# Shaping an antibody against a Rieske domain

The starting design is an antibody Fv with no reliably modelled position on its target, a Rieske 2Fe-2S domain-containing protein from an Acidobacteriota bacterium. All structures here, and every verdict on whether binding rises, falls or holds, come from computation rather than measurement.

Target sequence: MSDKRLYKIATKDEIKPGSGKSVNVGRDTIAIFNFDGEFYALDDLCPHRGAPLCEGFLDAGKVFCPWHCFDFNLKTGESETIPSMRVQAYELKIDGDDIYLLY

Starting design: VH: QVQLVQSGAEVKKPGSSVKVSCKASGGFDDDDTISWVRQAPGQGLEWMGWINPEYSYTNYAQKFQGRVIITADESSNTAYMELNSLKSEDTAVYYCAKHMLVEDPDSPVRRISALDIWGQGTMVTVSS VL: DIVLTQTPLSLPVSLGDQASISCRSSQSLADYEKYIKLHWYLQKPGQSPKLLIYKISNRFSGVPDRFSGSGSGTDFTLKISRVEAEDLGVYFCSQFIIPFDITFGAGTKLELK

Predicted complex (target, then binder):
Amino acid sequence: MSDKRLYKIATKDEIKPGSGKSVNVGRDTIAIFNFDGEFYALDDLCPHRGAPLCEGFLDAGKVFCPWHCFDFNLKTGESETIPSMRVQAYELKIDGDDIYLLY
Amino acid sequence: QVQLVQSGAEVKKPGSSVKVSCKASGGFDDDDTISWVRQAPGQGLEWMGWINPEYSYTNYAQKFQGRVIITADESSNTAYMELNSLKSEDTAVYYCAKHMLVEDPDSPVRRISALDIWGQGTMVTVSS
Amino acid sequence: DIVLTQTPLSLPVSLGDQASISCRSSQSLADYEKYIKLHWYLQKPGQSPKLLIYKISNRFSGVPDRFSGSGSGTDFTLKISRVEAEDLGVYFCSQFIIPFDITFGAGTKLELK
């Protein structure tokens, strides 16, 4: 039985289209992305060397790690080119302008 | 200081393949990315693709997709470029080059696509 | 695809002249400045290319201060304040195409008149 809760982590205007923002929730650092007006949440730490994914480049439904351009799907957190490499994806709930993380 | 040392010149017939090696004298770091760039006689520079040797993660220029295979052997500190189905137009000097890593206060991206260390080049001549 | 157009293709000079080399991008790089940077390389006769300027205006280690780079958007310039014999060769601009490709201009040959 999961006891996940909703945490308000940002508002829509805090994250411009094509950008990401990191937030701390519990012991995790989570990247929140705005890609074409849709919001996504992944672990912020790239599995390779811990690069902050919130600073990564967004294209084609993916974020690319800023240090070495490893790709991660924004919905699933899976890497297309290195299938064994992945990050945790999180569910978001949008209420008006408020963004909530299900954690 | 890292140096890139390439294999020697090759003469090939049309339709054959060539595999050029590029050894990193100081070895590869985890962050290293190696590009292959060619230059036909009297012509400009043409990027072919790159590899991250640690993960064998590659990206190829669209022009060479399907003909080029870039690999690396981290245990021997060597990257390879294989070009298949050679034509006379593939006559060129082939370079390997290492991507520079720099932190930028105005951009948090550490990887820079500038090529700061170049191999000496390998002449590949394709003639019948 | 982004195309880099260099002008002139050949630049005859006398030693001591100022030289100015242009690189123009077919699309503005401003929207992608975080990840797309323009670089300059010099290839001397019989040698491999060498990095000269990275990220528009930063001189690479060992590059004399007579070299400077500038520009933004679509228009970029490399200047040499006083050309020396060791500066002769072919200059290439280059940039990273999102997310993975590298592109070179066709080159500008700096040569004695």

HC and LC mark the antibody's heavy and light chain residues, numbered sequentially along each chain; residues without a prefix are the target's. Each candidate is made from and compared with the template, the best design so far.

## 1. Across the heavy chain loops

Do HC Asp31 to Glu, HC Glu54 to Asn, HC Tyr57 to Arg and HC Arg111 to Ile strengthen, weaken or preserve binding? They weaken it, by this estimate. Neither design settles into a dependable pose, so contacts cannot explain why. The template stays.

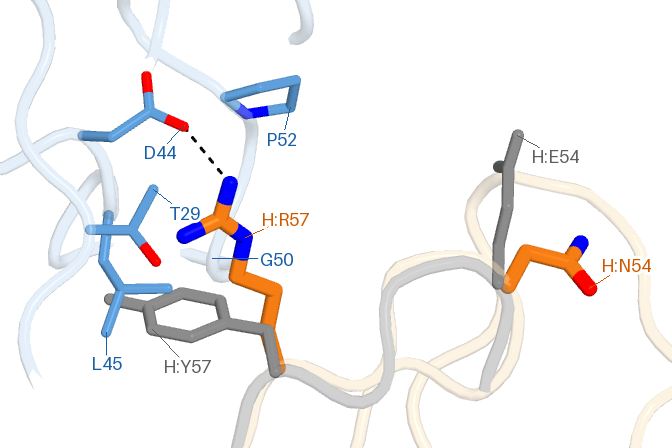
HC Tyr57 to Arg and HC Glu54 to Asn near Asp44, Leu45 and Pro52, with the old binder overlaid on the new pose (old side chains gray, new orange, target blue). In every panel, a dashed line is a polar contact in that particular model; the description keeps to bonds found in a majority of the models.

## 2. Heavy chain loops and CDR-L3

Would HC Asp31 to Glu, HC Tyr57 to Ile, HC Arg111 to Gln and LC Pro99 to Glu hurt binding? Yes, they are predicted to hurt. Again there is no trustworthy interface to read, and the template stands.

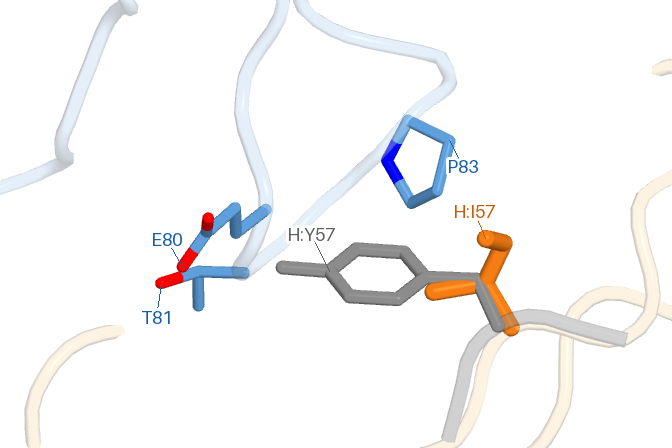
HC Tyr57 to Ile near Glu80, Thr81 and Pro83, with the old binder overlaid on the new pose.

## 3. CDR-H2 and CDR-H3

How do HC Asn52 to Gly, HC Val109 to Ala and HC Arg110 to Asn affect affinity? Predicted affinity decreases. All three shrink side chains, but the pose remains too uncertain to reveal a cause. None is kept.

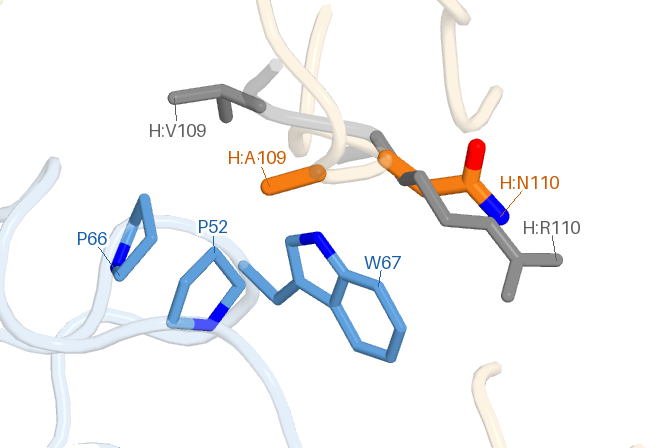
HC Val109 to Ala and HC Arg110 to Asn near Pro52, Pro66 and Trp67, with the old binder overlaid on the new pose.

## 4. CDR-H2, CDR-H3 and CDR-L1

Do HC Asn52 to His, HC Val102 to Ala, HC Ile112 to Leu and LC Tyr35 to Phe leave binding unchanged? No, predicted binding goes up, and this becomes the template.

A defined pose appears. HC His52 rests against His48, His68 and Phe70, while LC Phe35 lies on Gly56 and Phe57. HC Leu112 forms a backbone-to-backbone hydrogen bond with Pro66, and HC Ala102 makes no lasting contact. Rings plausibly suit these aromatic patches, though the credit belongs to the group.

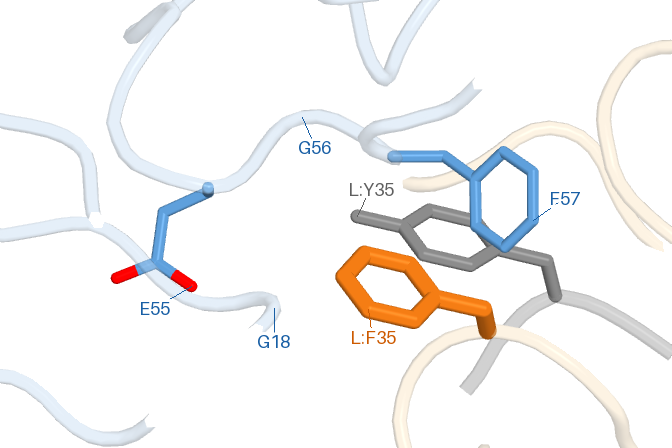
LC Tyr35 to Phe beside Glu55, Gly56 and Phe57.

## 5. CDR-H1 and both third loops

Do HC Thr33 to Ile, HC Leu101 to His, HC Pro108 to Gly and LC Ile98 to Pro improve, impair or maintain binding? They likely improve it, and all are carried forward.

HC Ile33 packs against His68, which threonine only grazed. HC His101 keeps leucine's contact with Trp67 and adds a hydrogen bond to its backbone. LC Pro98 still meets Cys69, and HC position 108 stays clear of the target. The gains may outweigh two lost contacts, HC His52 with His48 and LC Phe100 with Phe64.

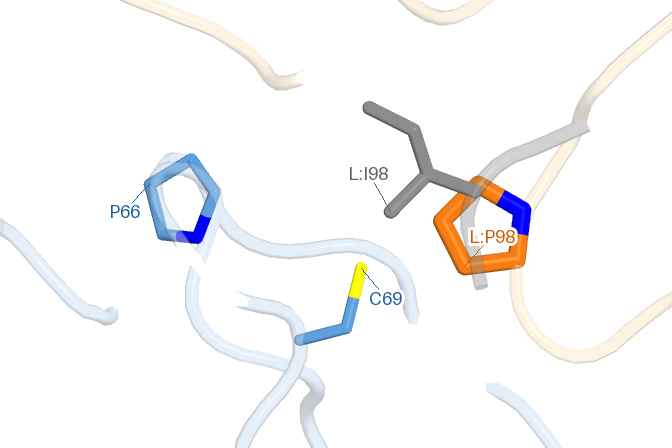
LC Ile98 to Pro beside Pro66 and Cys69.

## 6. CDR-H1, CDR-H3 and CDR-L1

What is your estimate for HC Asp30 to Phe, HC Asp31 to Pro, HC Arg111 to Phe and LC Phe35 to Leu? Modelled binding weakens sharply, and the template stays.

The pose becomes unreliable. In the template, HC Asp30 forms a salt bridge with Arg49, HC Arg111 forms one with Glu55, and HC Asp31 hydrogen-bonds to His68. Nonpolar replacements cannot supply these side-chain bonds, which probably matters. LC position 35 also loses the ring that covered Gly56 and Phe57.

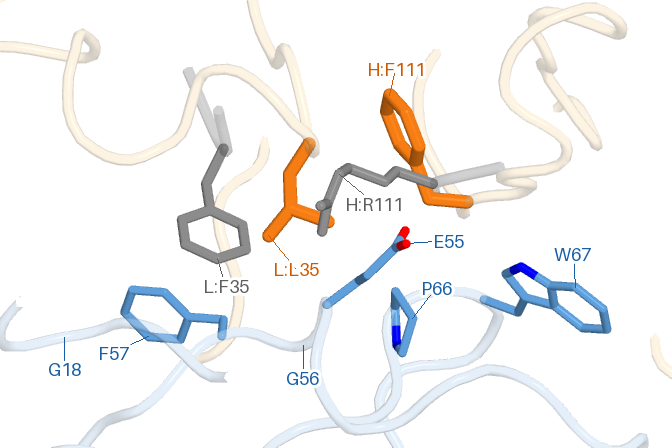
LC Phe35 to Leu and HC Arg111 to Phe near Glu55, Gly56, Phe57 and Pro66.

## 7. CDR-H1 and CDR-H3

Would HC Asp30 to Tyr, HC His101 to Trp and HC Arg111 to Glu hurt binding? Yes, they are predicted to hurt badly, so none is kept.

No dependable pose survives. The charges that paired with Arg49 and Glu55 are gone, and HC Glu111 might repel Glu55. Tryptophan may also be too bulky where HC His101 bonded to Trp67.

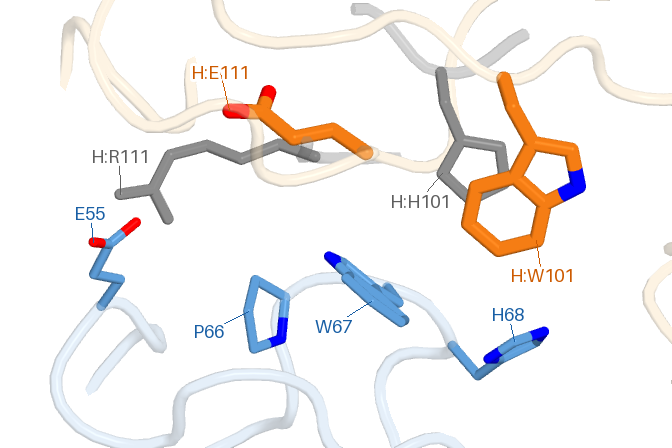
HC His101 to Trp and HC Arg111 to Glu near Glu55, Trp67 and His68.

## 8. CDR-H1 and CDR-L3

What do HC Ile33 to Thr, LC Ile97 to Phe and LC Pro98 to Ile do to affinity? There is no discernible predicted effect, and the template stands.

HC Thr33 gives up His68, while the two LC positions keep their partners, Phe57 and Cys69. Elsewhere, HC Arg111 gains contact with Pro66 and LC Phe100 with Phe64. Losses and gains may cancel.

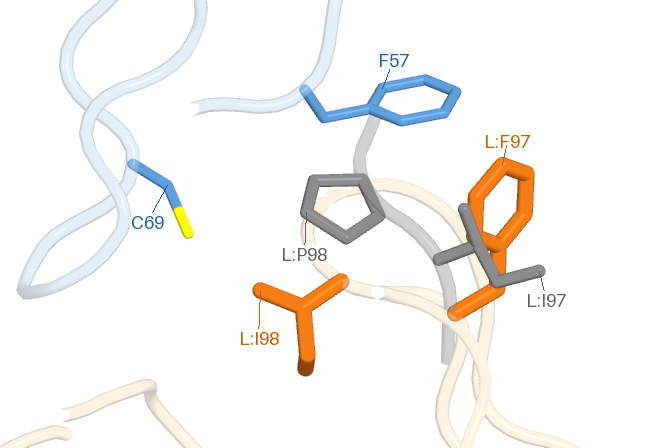
LC Pro98 to Ile and LC Ile97 to Phe beside Cys69 and Phe57.

## 9. Around the light chain loops

Do LC Asp31 to Glu, LC Lys37 to Gln and LC Ile97 to Phe leave binding unchanged? No, computed binding rises, giving a new template.

Only LC Phe97 touches the target steadily, meeting Phe57 as isoleucine did. HC Arg111 gains Pro66, while LC Pro98 loosens from Cys69 and LC Pro99 from Phe57. Ring-on-ring packing may help, but the previous candidate also carried LC Phe97 without a net gain, so the cause is unclear.

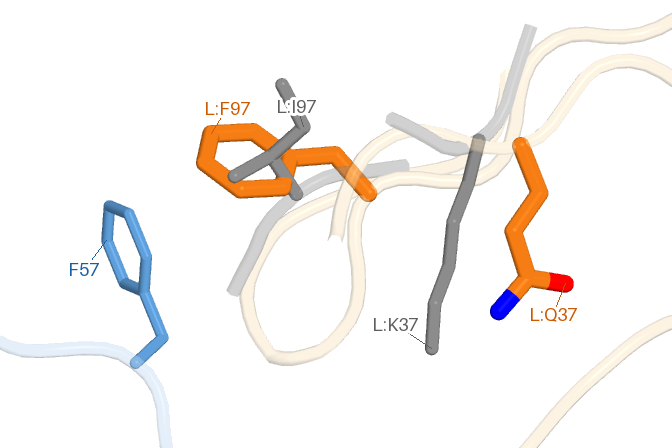
LC Ile97 to Phe and LC Lys37 to Gln, shown with Phe57.

## 10. CDR-H2 and CDR-L3

Do HC Glu54 to His, LC Pro98 to Gln and LC Phe100 to Trp improve, impair or maintain binding? They likely impair it, and the template stays.

HC position 54 loses its hydrogen bond to His48. LC Trp100 touches only Phe64, whereas phenylalanine also reached Phe57 and Asp59. LC Gln98 bonds to the Pro66 backbone and packs on Cys69, apparently too little to compensate.

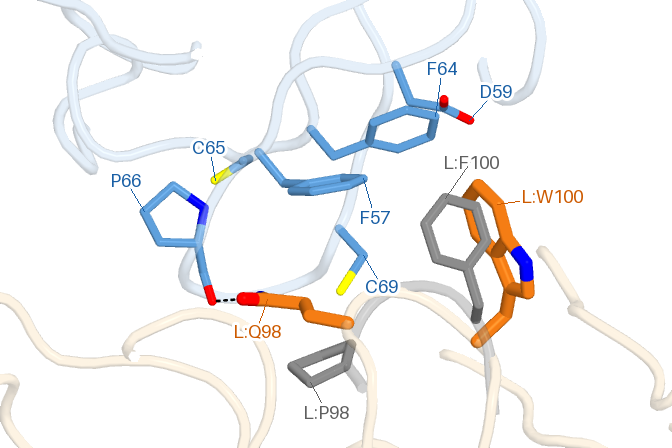
LC Phe100 to Trp and LC Pro98 to Gln among Phe57, Asp59, Phe64, Pro66 and Cys69.

## 11. Heavy chain loops and CDR-L1

Would you expect HC Asp30 to Leu, HC Tyr55 to Phe, HC His101 to Tyr and LC Phe35 to Ile to strengthen binding? They weaken it, by this estimate, and are dropped.

HC Leu30 loses the Arg49 salt bridge, and LC Ile35 leaves Gly56 and Phe57. HC Tyr101 still touches Trp67 but trades the backbone bond for one to His68, which HC Asp31 stops bonding. HC Phe55 retains tyrosine's contacts with His48, Phe70, Ile82 and Met85, suggesting that the ring does that packing without needing the hydroxyl.

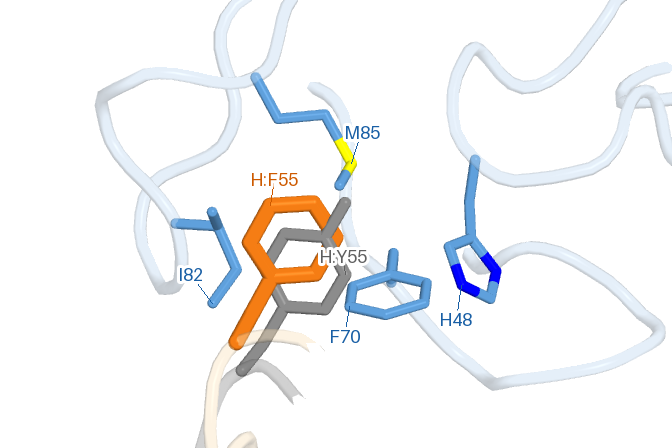
HC Tyr55 to Phe against His48, Phe70, Ile82 and Met85.

## 12. CDR-H1, CDR-H2 and CDR-L3

Would HC Asp29 to Phe, HC Tyr57 to Lys and LC Phe100 to Tyr hurt binding? No, they are predicted to help, and all enter the template.

LC Tyr100 keeps Phe57, loses Phe64 and hydrogen-bonds to Asp59, a natural partner for its hydroxyl. HC Lys57 gives up Cys69 but stays on Phe70 and hydrogen-bonds to Thr81. HC position 29 has no steady contact either way.

Nearby, HC Glu54 gains a salt bridge to Arg49 as HC Asp30 stops packing there, and HC Asp31 now bonds to His68 through backbone. Better polar pairing is a plausible explanation.

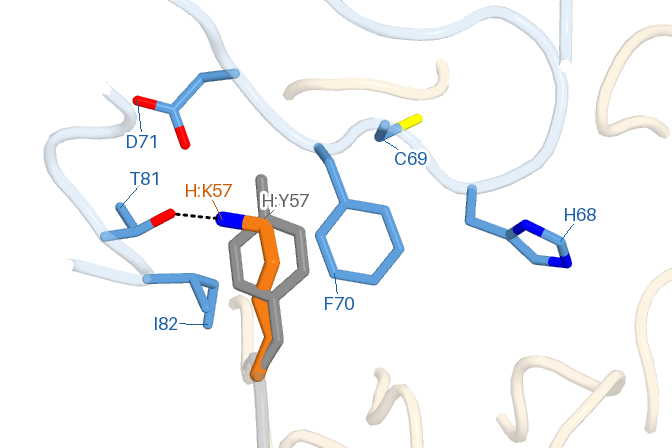
HC Tyr57 to Lys near Cys69, Phe70 and Thr81.

## 13. The two third loops

How do HC Glu103 to Tyr, LC Tyr100 to Phe and LC Asp101 to Ser affect affinity? Predicted affinity falls, so the template stands.

LC Phe100 packs on Phe57, Asp59 and Phe64 but cannot hydrogen-bond to Asp59. The other two positions lack steady contacts before and after. Around Glu55 things look better: HC Ser107 packs against it, HC Arg111 gains a salt bridge, and the like-charged HC Asp104 is no longer close. The missing hydroxyl may outweigh all this.

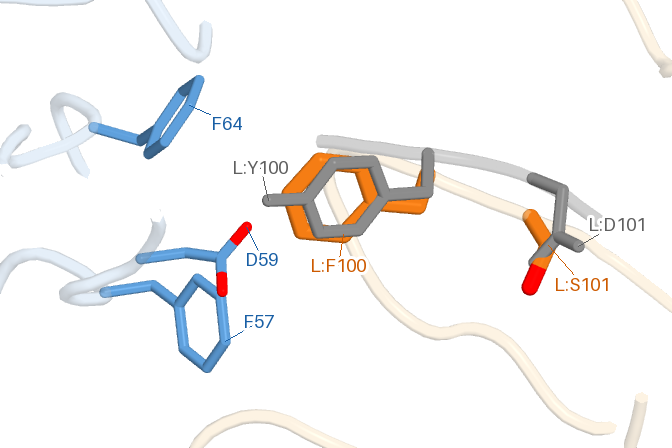
LC Tyr100 to Phe and LC Asp101 to Ser near Phe57, Asp59 and Phe64.

## 14. CDR-H2 and both third loops

Do HC Tyr55 to Asp, HC Ser107 to Gly and LC Pro99 to Lys leave binding unchanged? No, modelled binding drops steeply, and none is kept.

The pose is no longer dependable. HC Tyr55 nestled among His48, Phe70, Ile82 and Met85, and LC Pro99 against Phe57 and Phe64. Putting charges on these largely nonpolar patches is probably costly. HC Ser107 only brushed Glu55.

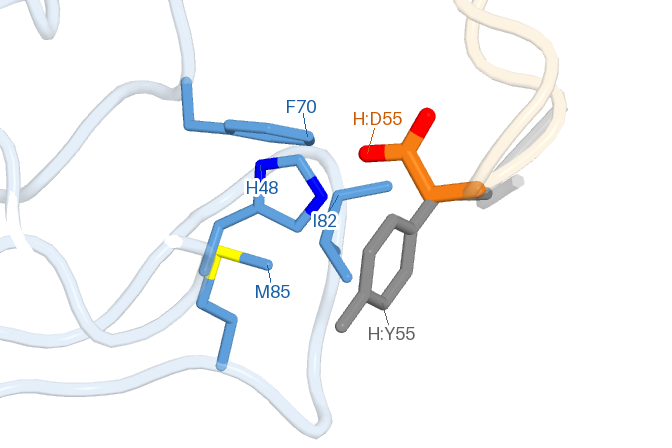
HC Tyr55 to Asp near His48, Phe70, Ile82 and Met85, with the candidate overlaid on the template's pose.

## 15. CDR-H3 and CDR-L3

Do HC His101 to Phe, HC Ser107 to Thr and LC Tyr100 to Phe improve, impair or maintain binding? They likely impair it, and the template stays.

Both phenylalanines reach more neighbors, HC Phe101 adding His68 and LC Phe100 adding Phe64. Yet each forfeits a hydrogen bond, to the Trp67 backbone and Asp59 respectively. HC Thr107, like serine, only skims Glu55. Extra packing seems a poor trade for those bonds.

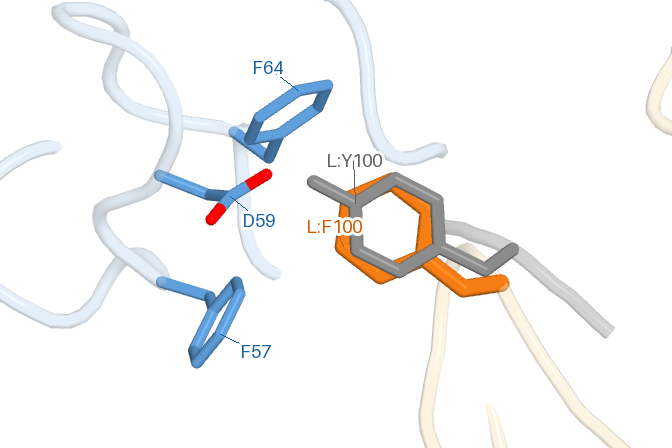
LC Tyr100 to Phe beside Phe57, Asp59 and Phe64.

## 16. CDR-H3 and the light chain loops

What is your estimate for HC Arg110 to Asp, LC Phe35 to Leu and LC Phe97 to Trp? Predicted binding weakens greatly, and the substitutions are discarded.

The pose again becomes uncertain. HC Arg110 lay against Trp67 and made a backbone hydrogen bond to it; a short, acidic aspartate is unlikely to reproduce that packing. Both LC phenylalanines touched Phe57, where their replacements may fit poorly.

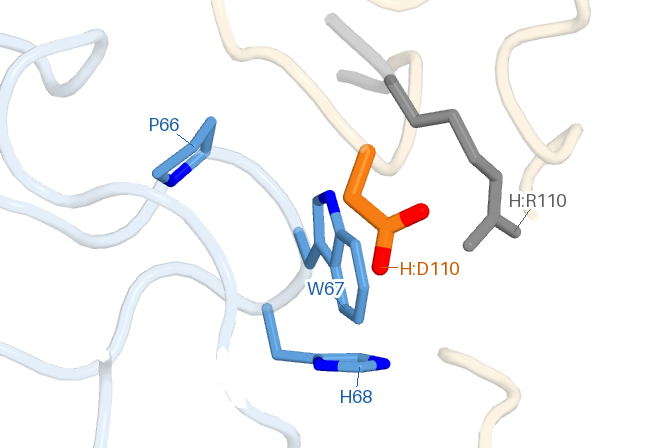
HC Arg110 to Asp near Pro66, Trp67 and His68, with the candidate overlaid on the template's pose.

## What the predictions favor

Candidate 12 is the best overall, combining its substitutions with those of candidates 4, 5 and 9. It is predicted to bind far better than the start, with a confidently modelled interface.

Its sequence: VH: QVQLVQSGAEVKKPGSSVKVSCKASGGFFDDDIISWVRQAPGQGLEWMGWIHPEYSKTNYAQKFQGRVIITADESSNTAYMELNSLKSEDTAVYYCAKHMHAEDPDSGVRRLSALDIWGQGTMVTVSS VL: DIVLTQTPLSLPVSLGDQASISCRSSQSLAEYEKFIQLHWYLQKPGQSPKLLIYKISNRFSGVPDRFSGSGSGTDFTLKISRVEAEDLGVYFCSQFFPPYDITFGAGTKLELK

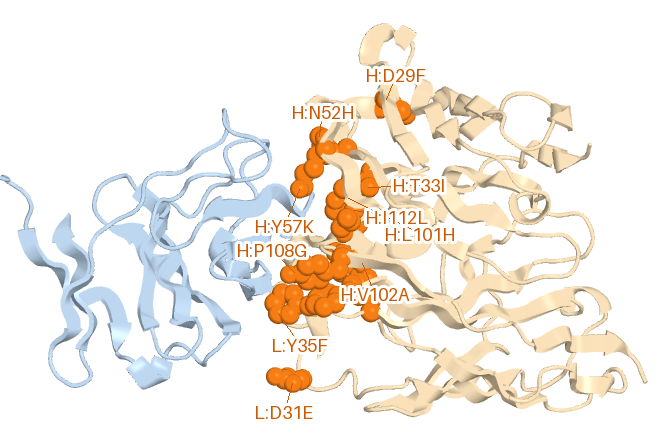
The whole final complex, with the target pale blue, the binder pale orange and side chains that differ from the start as orange spheres.

Because substitutions came in groups, each preference is an inference. The predictions favor rings on the target's nonpolar patches: HC Tyr55 on His48, Phe70, Ile82 and Met85, HC His52 on His68 and Phe70, and LC Phe35 and LC Phe97 around Phe57, joined by the compact LC Pro99.

They also favor side chains that both pack and hydrogen-bond: HC His101 at Trp67, LC Tyr100 at Phe57 and Asp59, and HC Lys57 at Phe70 and Thr81. HC Arg110 and HC Leu112 add backbone bonds at Trp67 and Pro66. Arg49 suits the acids at HC positions 30, 31 and 54, while Glu55 pairs with LC Lys34 and offers its backbone to HC Arg111.

The predictions argue against removing those charges, placing new ones on the nonpolar patches, swapping LC Phe35 for an aliphatic residue, or giving up the hydrogen bonds at HC position 101 and LC position 100 for extra bulk or packing.